Sequence Changes in a Minibinder Against the YokE-like PH Domain-Containing Protein from Exiguobacterium

The target was the YokE-like PH domain-containing protein from Exiguobacterium.

Target sequence: MKSLLMKQTMELKRRFTIQDEAGHVTHEVTGQLLQMQKNWQLVQEEAEVGRVTKQTFSMLPHILVEVDGRVVATIQKTGFLMFADYRIDSRDLQIDINWATMTFSVTYQGNKIGQGKRRWVRFGKQYELTLFDEAAETLFLSVVLGLDRAKADKTVATLFADNWAGGKK

Starting binder sequence: EKIIPFTSDMLDAIKYYGYKPLRVIDNSDGTYSVYIESKKTGKRRVATLLADDDDLGFSLAIYIEENF

The predicted pose of the binder on its target:
């Protein structure tokens, strides 16, 4: 079991750093725009070890989480406009998430491998992560990145605030 | 120009900086206008963001820090 901290940065290419309990940066998240797809890469020791792709050429966007060239989970927007929700499909993973609080846990084949929560801090997002299965570090971190990209796309039905004109609530 | 919903991350950033969300306007020129109000002072502010930004909540946070 170990604690990790995934912190958003102000840099154009390096979007997050991930550090261990000693404060050493062990992974980086890089983002780049490719033709008709958006790719975010989990990088360890200058090598891509995980990838999140948002596919935008379909009617409903899909977020693909990939490890070792294999899609391990998909996150698909369901519903419409302000009533959107997300469906997470995986053969081997069970992902439990509260999208409002960004608190989540990940189970691989019946064994909980990690959990986390997000805090908003100055200049962005910070994920406080607990890894229970250290052999699943790449898998867990890649899933966390996928959840972050899905949250970034999620809309909320504030256009229909029913009493904004009439009250202090 | 039309009113569109906030993203979830925009709402989180607005809350973090002590503002209330008012509305988001799609300006139809590739930009969004995000209207917010300070809870402390009541002052109303407008942030301009790119409509095709892949992280509108982060961009809003940067805008608030740099301009408000």
């Amino acid at each position: 079991m170990k604690s990790l901290l995934m912190k958003q940065t102000m840099e154009l290419k390096r979007r997050f750093t991930i550090q261990d309990e000693a404060g050493h940066v062990t992974h980086e998240v890089t983002g780049q725009l490719l033709q008709m797809q958006k790719n975010w890469q989990l990088v360890q020791e200058e090598a891509e070890v995980g990838r999140v792709t948002k596919q935008t050429f379909s009617m409903l966007p899909h977020i693909l989480v990939e490890v070792d060239g294999r899609v391990v989970a998909t996150i698909q927007k369901t519903g419409f406009l302000m009533f959107a929700d997300y469906r997470i499909d995986s053969r081997d993973l069970q992902i439990d998430i509260n999208w409002a609080t960004m608190t989540f846990s990940v189970t691989y084949q019946g064994n909980k491998i990690g959990q986390g929560k997000r805090r908003w801090v100055r200049f962005g997002k910070q994920y406080e992560l607990t890894l229970f299965d250290e052999a699943a570090e790449t898998l867990f971190l890649s899933v966390v990145l996928g959840l972050d990209r899905a949250k970034a796309d999620k809309t909320v039905a504030t256009l229909f605030a029913d009493n904004w004109a009439g009250g202090k609530k | 120009e039309k009113i569109i919903p906030f993203t979830s991350d925009m709402l989180d950033a607005i809350k973090y900086y002590g503002y209330k969300p008012l509305r988001v306007i799609d300006n139809s020129d590739g930009t969004y206008s995000v209207y917010i109000e300070s809870k402390k002072t009541g002052k109303r502010r407008v942030a301009t963001l790119l409509a095709d930004d892949d992280d509108l909540g982060f961009s809003l946070a940067i805008y608030i820090e740099e301009n408000f």

All structures and binding outcomes described here were computed by structure prediction; none was measured.

1. The first mutant carried I3T, D12E and E65Y, made in the starting design, which served as the first reference. Ile3, in the N-terminal loop, had no steady contact with the target. Asp12, in helix 1, formed salt bridges with target Arg118 and Lys151 and packed against target Trp120. Glu65, in helix 2, packed against target Arg122 and Phe123 and paired its charge with Arg122. The triple mutant was predicted to show much weaker binding than the reference, which was therefore kept. The model found no reliable placement for this binder, so no new contacts could be read. E65Y removed a negative charge facing Arg122, which may have contributed, but the three substitutions were not separated.

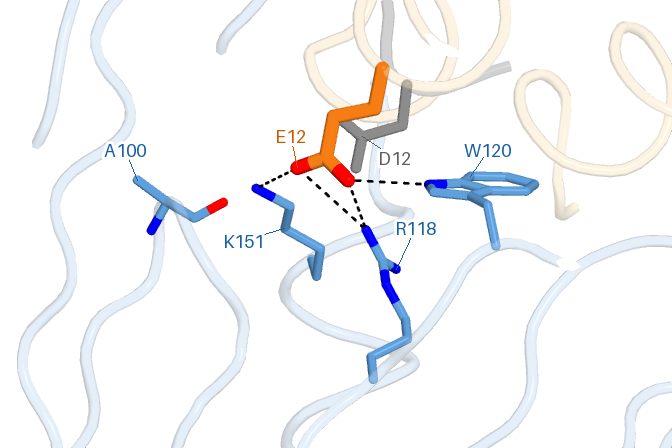
Close-up of D12E, with the old side chain in gray, the new one in orange and the target's residues, including Arg118, Trp120 and Lys151, in blue. Throughout, dashed lines are the polar contacts of just the one model drawn; the text counts only contacts that most of the models share.

2. The next mutant combined D12T, F58W, I62A and E65V. Asp12 and Glu65 held the charged contacts already described. Phe58, in helix 2, packed against target Gln8, Met10, Phe123 and Gly124, and Ile62, one turn further along, against target Met10 and Phe123. The sequence containing these four substitutions was predicted to bind the target far more loosely, and the starting design remained the reference. Again no dependable pose emerged. Two acidic side chains facing basic target residues had been replaced by uncharged ones, a likely though unproven part of the loss.

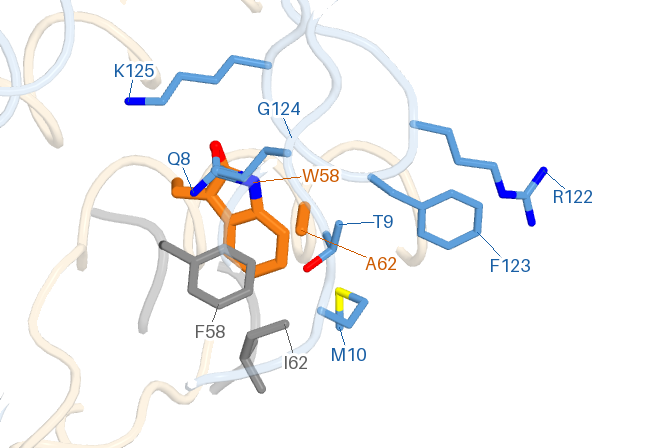
Close-up of F58W and I62A, with target residues including Gln8, Met10, Arg122 and Phe123.

3. The third mutant carried R23A, in strand 1, and R45K, in strand 3. Neither arginine had a steady contact with the target. After the two substitutions the interface was predicted to be more stable than before, and the double mutant became the reference. Ala23 now packed against target Trp164, as did the binder's unchanged Tyr35, while Asp54 gained a hydrogen bond to target Trp40. Lys45 still touched nothing steadily. Exchanging a long, charged side chain for a small, nonpolar one may have eased the approach to Trp164, although the share of each substitution is unknown.

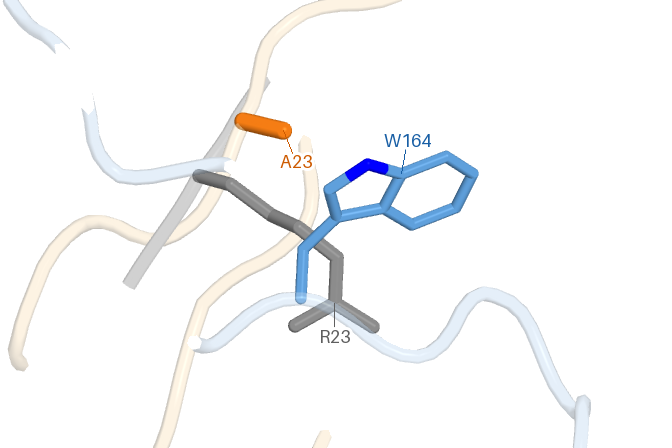
Close-up of R23A beside target Trp164.

4. I4V, I14L and F58W were then introduced together. Ile4, in the N-terminal loop, and Ile14, in helix 1, had no steady target contact. Phe58 now packed against target Gln8, Thr9, Met10 and Phe123. In the prediction, this combination within the binding region favored binding to the target, and it was carried forward as the new reference. Trp58 packed against Gln8 and Met10, and its side chain hydrogen-bonded to the backbone of Phe123. Val4 lightly touched target Thr158, Leu14 made no steady contact, and the binder's Arg44 gained a hydrogen bond to the backbone of Trp164. Tryptophan is aromatic like phenylalanine but can also form a side-chain hydrogen bond, which plausibly helped.

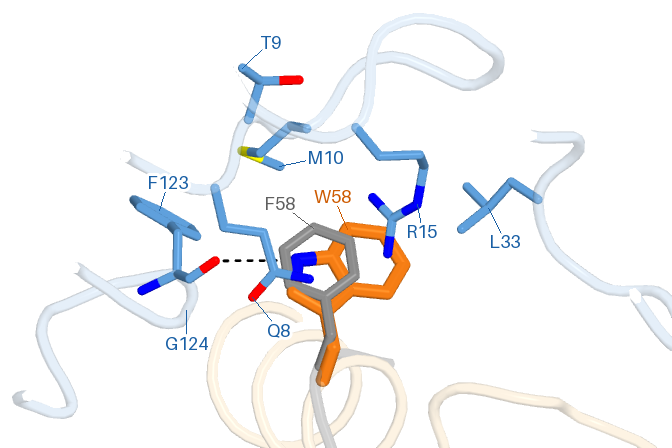
Close-up of F58W, with target residues including Gln8, Thr9, Met10 and Phe123.

5. The fifth mutant contained S8V, A23G and L50I. Ser8, in helix 1, hydrogen-bonded to target Lys151, packed against Lys151 and Lys154, and shared a backbone-to-backbone hydrogen bond with Lys154. Ala23 packed against target Trp164, and Leu50, in strand 3, had no steady contact. In terms of predicted binding, the mutant was a large step backward from the reference, which was retained. Val8 kept the packing and the backbone bond and added contact with target Thr155, but the bond to Lys151 was gone. Gly23 only grazed target Phe160 and Trp164. Elsewhere, Asp12 lost its salt bridge with Lys151, and Asp55 came close to the like-charged target Asp148. Valine's side chain cannot hydrogen-bond, a plausible contributor at position 8.

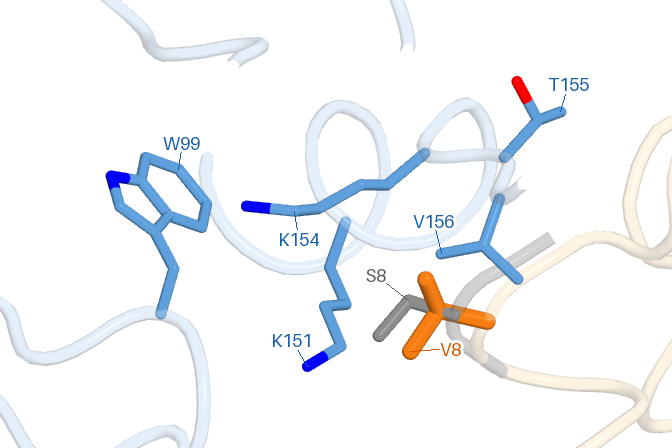
Close-up of S8V, with target residues including Lys151, Lys154 and Thr155.

6. E1G, L11A, A23G and V24M were made together in the reference from the fourth mutant. Glu1, in the N-terminal loop, and Val24, in strand 1, had no steady target contact. Leu11, in helix 1, packed against target Val156 and Phe160, and Ala23 against Trp164. The quadruple mutant was predicted to show stronger binding than the reference and replaced it. Its contacts changed in both directions. Ala11 kept only a light touch on Val156, Gly23 lightly met Phe160 and Trp164, and Met24 reached Phe160. The binder's Leu22 now packed against Trp164 and its Asp55 against target Trp40, but Asp55 lost its salt bridge with target Arg149 and Arg44 its bond to the Trp164 backbone. These contacts do not clearly explain the gain.

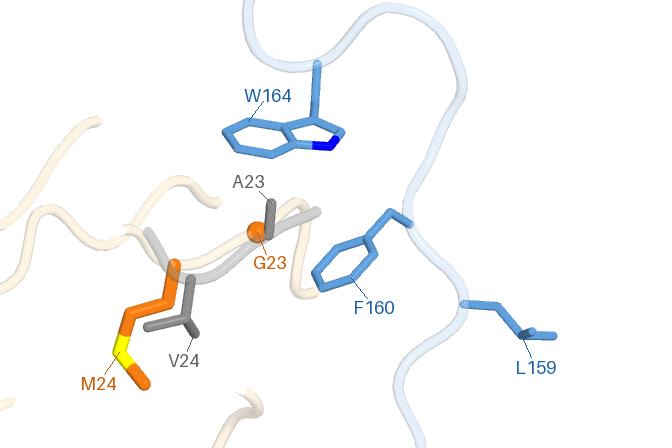
Close-up of A23G and V24M, with target residues Leu159, Phe160 and Trp164.

7. The seventh mutant carried G1E and G23K. Gly1 had no steady target contact, and Gly23 only brushed target Phe160 and Trp164. The sequence containing both substitutions was predicted to bind the target with about the same tightness, and the reference was left unchanged. Glu1 made no steady contact, nor did Lys23. The neighboring Leu22 and Ile25 both lost their packing against Trp164, and Phe6 lost its packing against target Thr158. That binding was nevertheless predicted to hold suggests that some of the contact around Trp164 was dispensable.

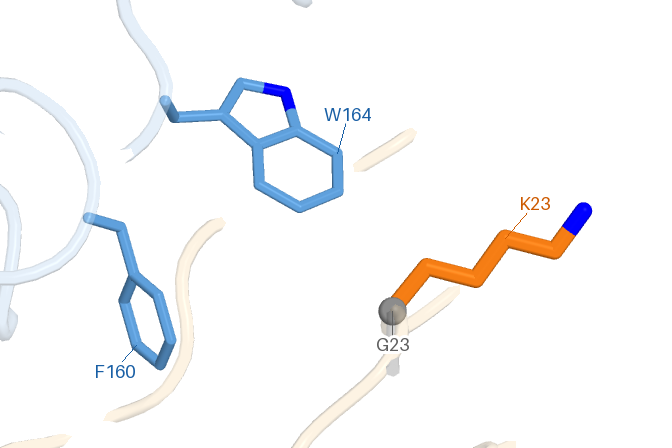
Close-up of G23K, with target residues Phe160 and Trp164.

8. L22N, G57Y and E65D came next. Leu22, in strand 1, packed against target Trp164. Gly57, at the start of helix 2, lightly touched target Trp120, and Glu65 retained its packing and salt bridge at Arg122. After these substitutions the interface was predicted to be far less stable, and the reference stood. No trustworthy pose was available to show new contacts. Tyrosine is much larger than glycine, so crowding near Trp120 is one possible cause. E65D preserved the negative charge on a shorter side chain, and its separate effect is unknown.

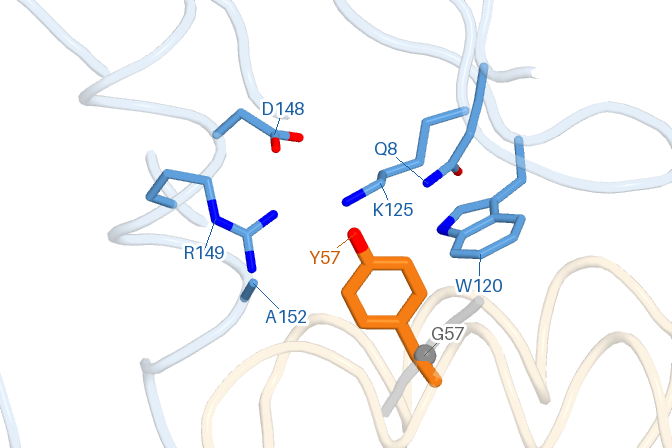
Close-up of G57Y, laid onto the earlier design's pose, with target residues including Trp120, Lys125 and Arg149.

9. The ninth mutant combined F6L, Y16G, G57L and W58L. Phe6, in the N-terminal loop, shared a backbone-to-backbone hydrogen bond with target Val156 and packed against Thr158. Tyr16, in helix 1, packed against target Trp120, Val121 and Arg122, and its side chain hydrogen-bonded to the backbone of Arg122. Gly57 touched Trp120 lightly. Trp58 packed against target Gln8, Met10, Arg15 and Leu33 and hydrogen-bonded to the backbones of Thr9 and Phe123. Together, the four substitutions were predicted to disfavor binding strongly, and the reference did not change. The binder could not be placed with any certainty. Y16G and W58L removed two large aromatic side chains from the interface, a likely but unisolated source of the loss.

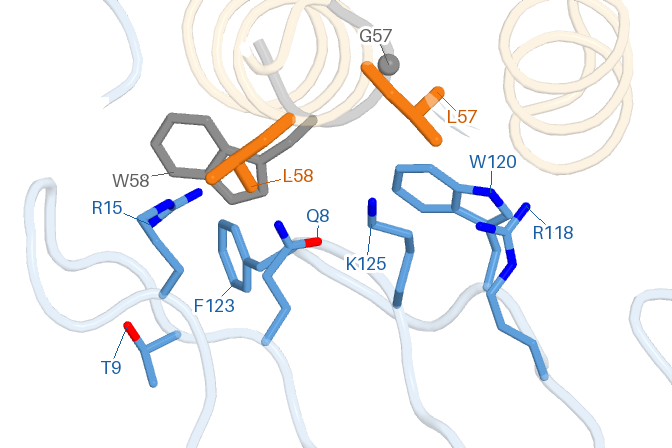
Close-up of W58L and G57L, laid onto the earlier design's pose, with target residues including Gln8, Thr9, Trp120 and Phe123.

10. F6Y, D9E and Y17H followed. Phe6 made the contacts just described. Asp9, in helix 1, formed salt bridges with target Arg118 and Lys125, packed against Lys151 and Ala152, and lay near the like-charged target Asp148. Tyr17, also in helix 1, hydrogen-bonded to the backbone of target Phe123. In terms of predicted binding, the mutant was a large step backward from the reference, which was kept. Tyr6 preserved the contacts of Phe6, and Glu9 preserved the salt bridges and packing of Asp9. His17, however, only skimmed Trp120 and Arg122, losing the bond to Phe123. That loss may have mattered, but the surviving contacts do not account for so large a drop.

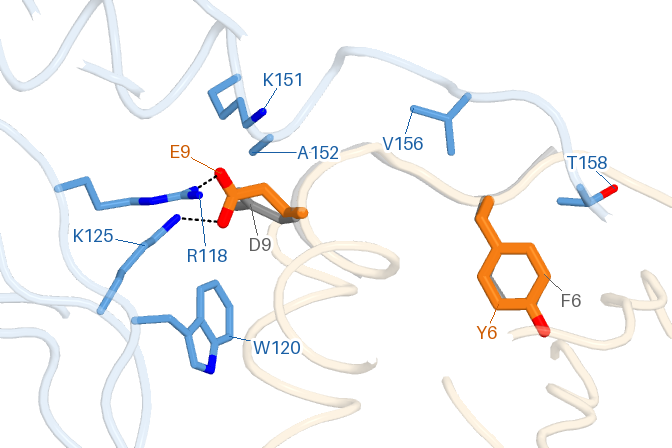
Close-up of D9E and F6Y, with target residues including Arg118, Lys125, Val156 and Thr158.

11. The next mutant carried P21L and D55F. Pro21, in strand 1, had no steady target contact. Asp55, in the loop before helix 2, hydrogen-bonded to target Gln8, formed salt bridges with target Arg15 and Lys125, and packed against Trp40. The double mutant was predicted to show much weaker binding than the reference, which remained in place. The model gave no firm pose. Phenylalanine cannot supply the negative charge that had faced Arg15 and Lys125, a probable contributor, although P21L was not tested separately.

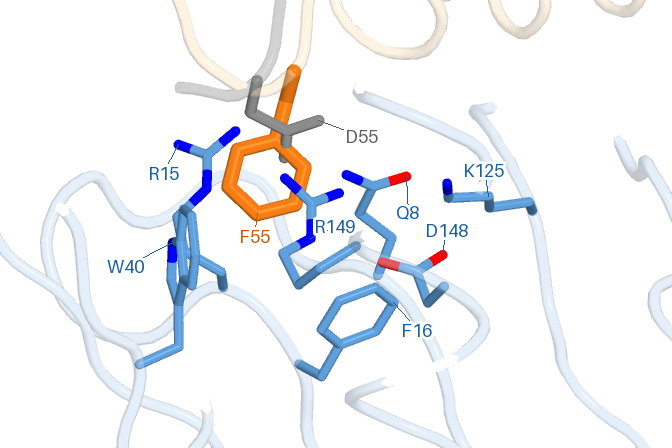
Close-up of D55F, with target residues including Gln8, Arg15, Trp40 and Lys125.

12. S8T, L22N and D55N were combined in the following mutant. Ser8 bonded to target Lys151 and Lys154, Leu22 packed against Trp164, and Asp55 held its charged contacts with Arg15 and Lys125. The sequence containing the three substitutions was predicted to bind the target far more loosely, so the reference was retained. No pose was secure enough to interpret. Asparagine resembles aspartate in size but carries no charge, which may explain part of the loss.

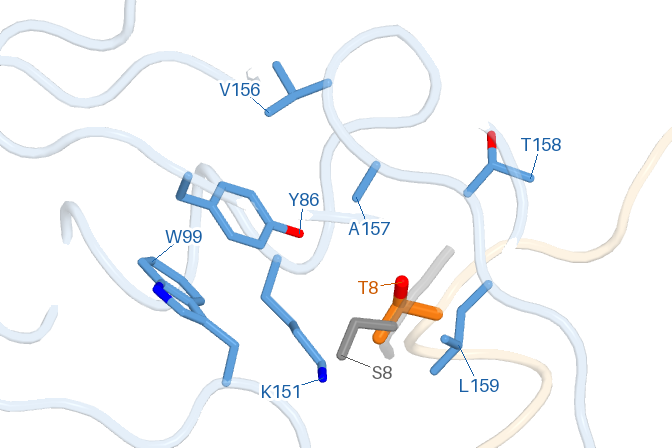
Close-up of S8T, with target residues including Lys151, Val156 and Thr158.

13. The thirteenth mutant contained M10I, I25V, L50P and W58L. Met10, in helix 1, had no steady target contact. Ile25, in strand 1, packed against target Trp164, Leu50 against Leu34, and Trp58 made the contacts listed earlier. After these substitutions the interface was predicted to be far less stable, and the reference was unchanged. The binder shifted on the target. Leu58 packed only against Gln8, while Ile10, Val25 and Pro50 had no steady contact. Phe6 lost its backbone bond with Val156, although Asp54 and Asp55 gained salt bridges with Arg15 and Arg149. Leucine is smaller than tryptophan, which may account for the reduced packing at position 58, but the shift cannot be assigned to one substitution.

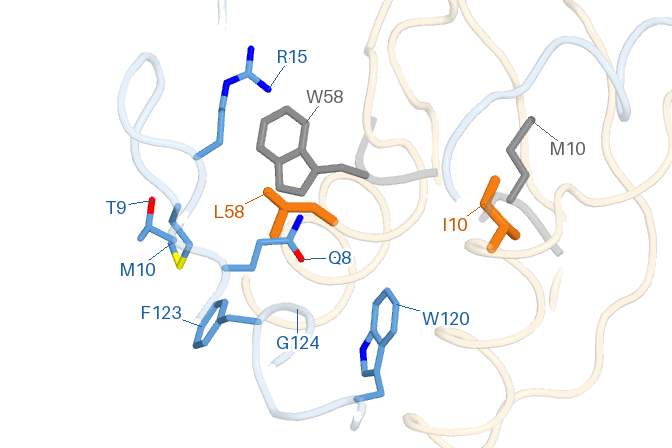
Close-up of W58L and M10I, with target residues including Gln8, Thr9, Met10 and Phe123.

14. W58L was then paired with G23A. Trp58 still packed against Gln8, Met10, Arg15 and Leu33 and bonded to the backbones of Thr9 and Phe123, while Gly23 barely met Phe160 and Trp164. The pair was predicted to disfavor binding, and the reference was kept. Ala23 packed against Trp164, but Leu58 retained only its contact with Gln8. Asp55 gained a salt bridge with Arg149 and lost its contacts with Gln8 and Trp40. Leucine's side chain cannot form the hydrogen bonds made by tryptophan, a plausible reason for the weaker prediction.

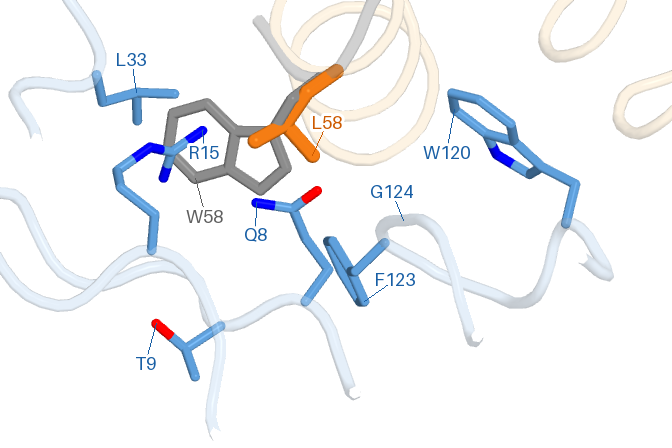
Close-up of W58L, with target residues including Gln8, Thr9, Arg15 and Phe123.

15. A13L and D55T formed the next mutant. Ala13, in helix 1, packed against target Trp120, and Asp55 occupied its place among Gln8, Arg15, Trp40 and Lys125. In terms of predicted binding, the double mutant was a large step backward from the reference, which was not replaced. No settled pose was obtained. Threonine is polar but uncharged, so the loss of charge pairing at position 55 is a reasonable inference; added bulk at position 13 could also have contributed.

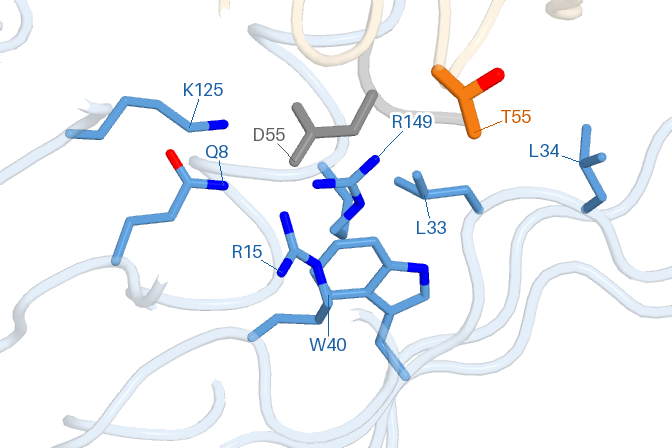
Close-up of D55T, laid onto the earlier design's pose, with target residues including Gln8, Arg15, Trp40 and Lys125.

16. A further mutant carried A11L, K45R and W58F. Ala11 lightly touched target Val156, Lys45 had no steady contact, and Trp58 retained its packing and backbone-directed hydrogen bonds. The triple mutant was predicted to show weaker binding than the reference, which was kept. Leu11 packed against Val156, and Arg45 remained without steady contact. Phe58 packed against Gln8, Thr9, Met10 and Phe123 but lost both hydrogen bonds. Phenylalanine keeps the aromatic ring but cannot form those bonds, which may have outweighed the added packing at position 11.

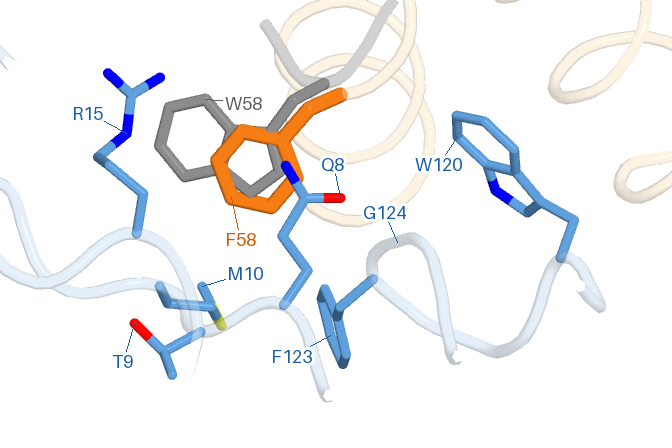
Close-up of W58F, with target residues including Gln8, Thr9, Met10 and Phe123.

The best design overall was the sixth mutant, predicted to bind far more strongly than the starting design. Relative to that start it carried E1G, I4V, L11A, I14L, R23G, V24M, R45K and F58W.

Final binder sequence: GKIVPFTSDMADALKYYGYKPLGMIDNSDGTYSVYIESKKTGKRKVATLLADDDDLGWSLAIYIEENF

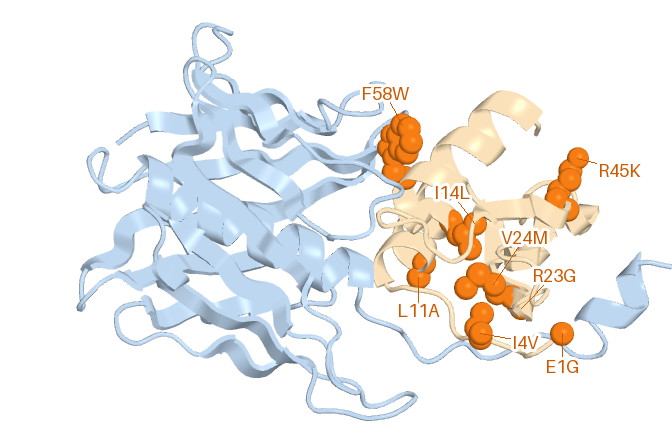
The whole final complex, with the target in pale blue, the binder in pale orange and the side chains that differ from the start shown as orange spheres.

The predictions favor a binder that meets this target's basic surface with well-placed acidic side chains. Asp9 and Asp12 in helix 1, Asp55 in the loop and Glu65 in helix 2 face target Arg15, Arg118, Arg122, Lys125 and Lys151. Every replacement tried at these positions came with a large predicted loss, including those that kept the charge, but always alongside other substitutions. Retaining the original residues is therefore the cautious choice.

Position 58 is predicted to prefer tryptophan, which combines aromatic packing with hydrogen bonds to the target backbone. Phenylalanine and leucine accompanied weaker predictions when they replaced it, and F58W accompanied a gain, though not in its first combination. Tyr16 and Tyr17 supply similar backbone-directed bonds, and Ser8 bonds to Lys151; these are also best preserved. Small residues at positions 13 and 57 fit beside Trp120, and larger ones there appeared only in mutants with large predicted losses.

Around Trp164 the requirements seem looser. Alanine and glycine at position 23 both occurred in improved designs, and lysine was predicted to be tolerated. Leu22 and Ile25 offer nonpolar contact there, but its partial loss was not always costly. The predictions advise against removing acidic charge at position 55, exchanging Trp58 for leucine, or placing bulk near Trp120. Because no substitution was tested alone, each of these preferences remains provisional.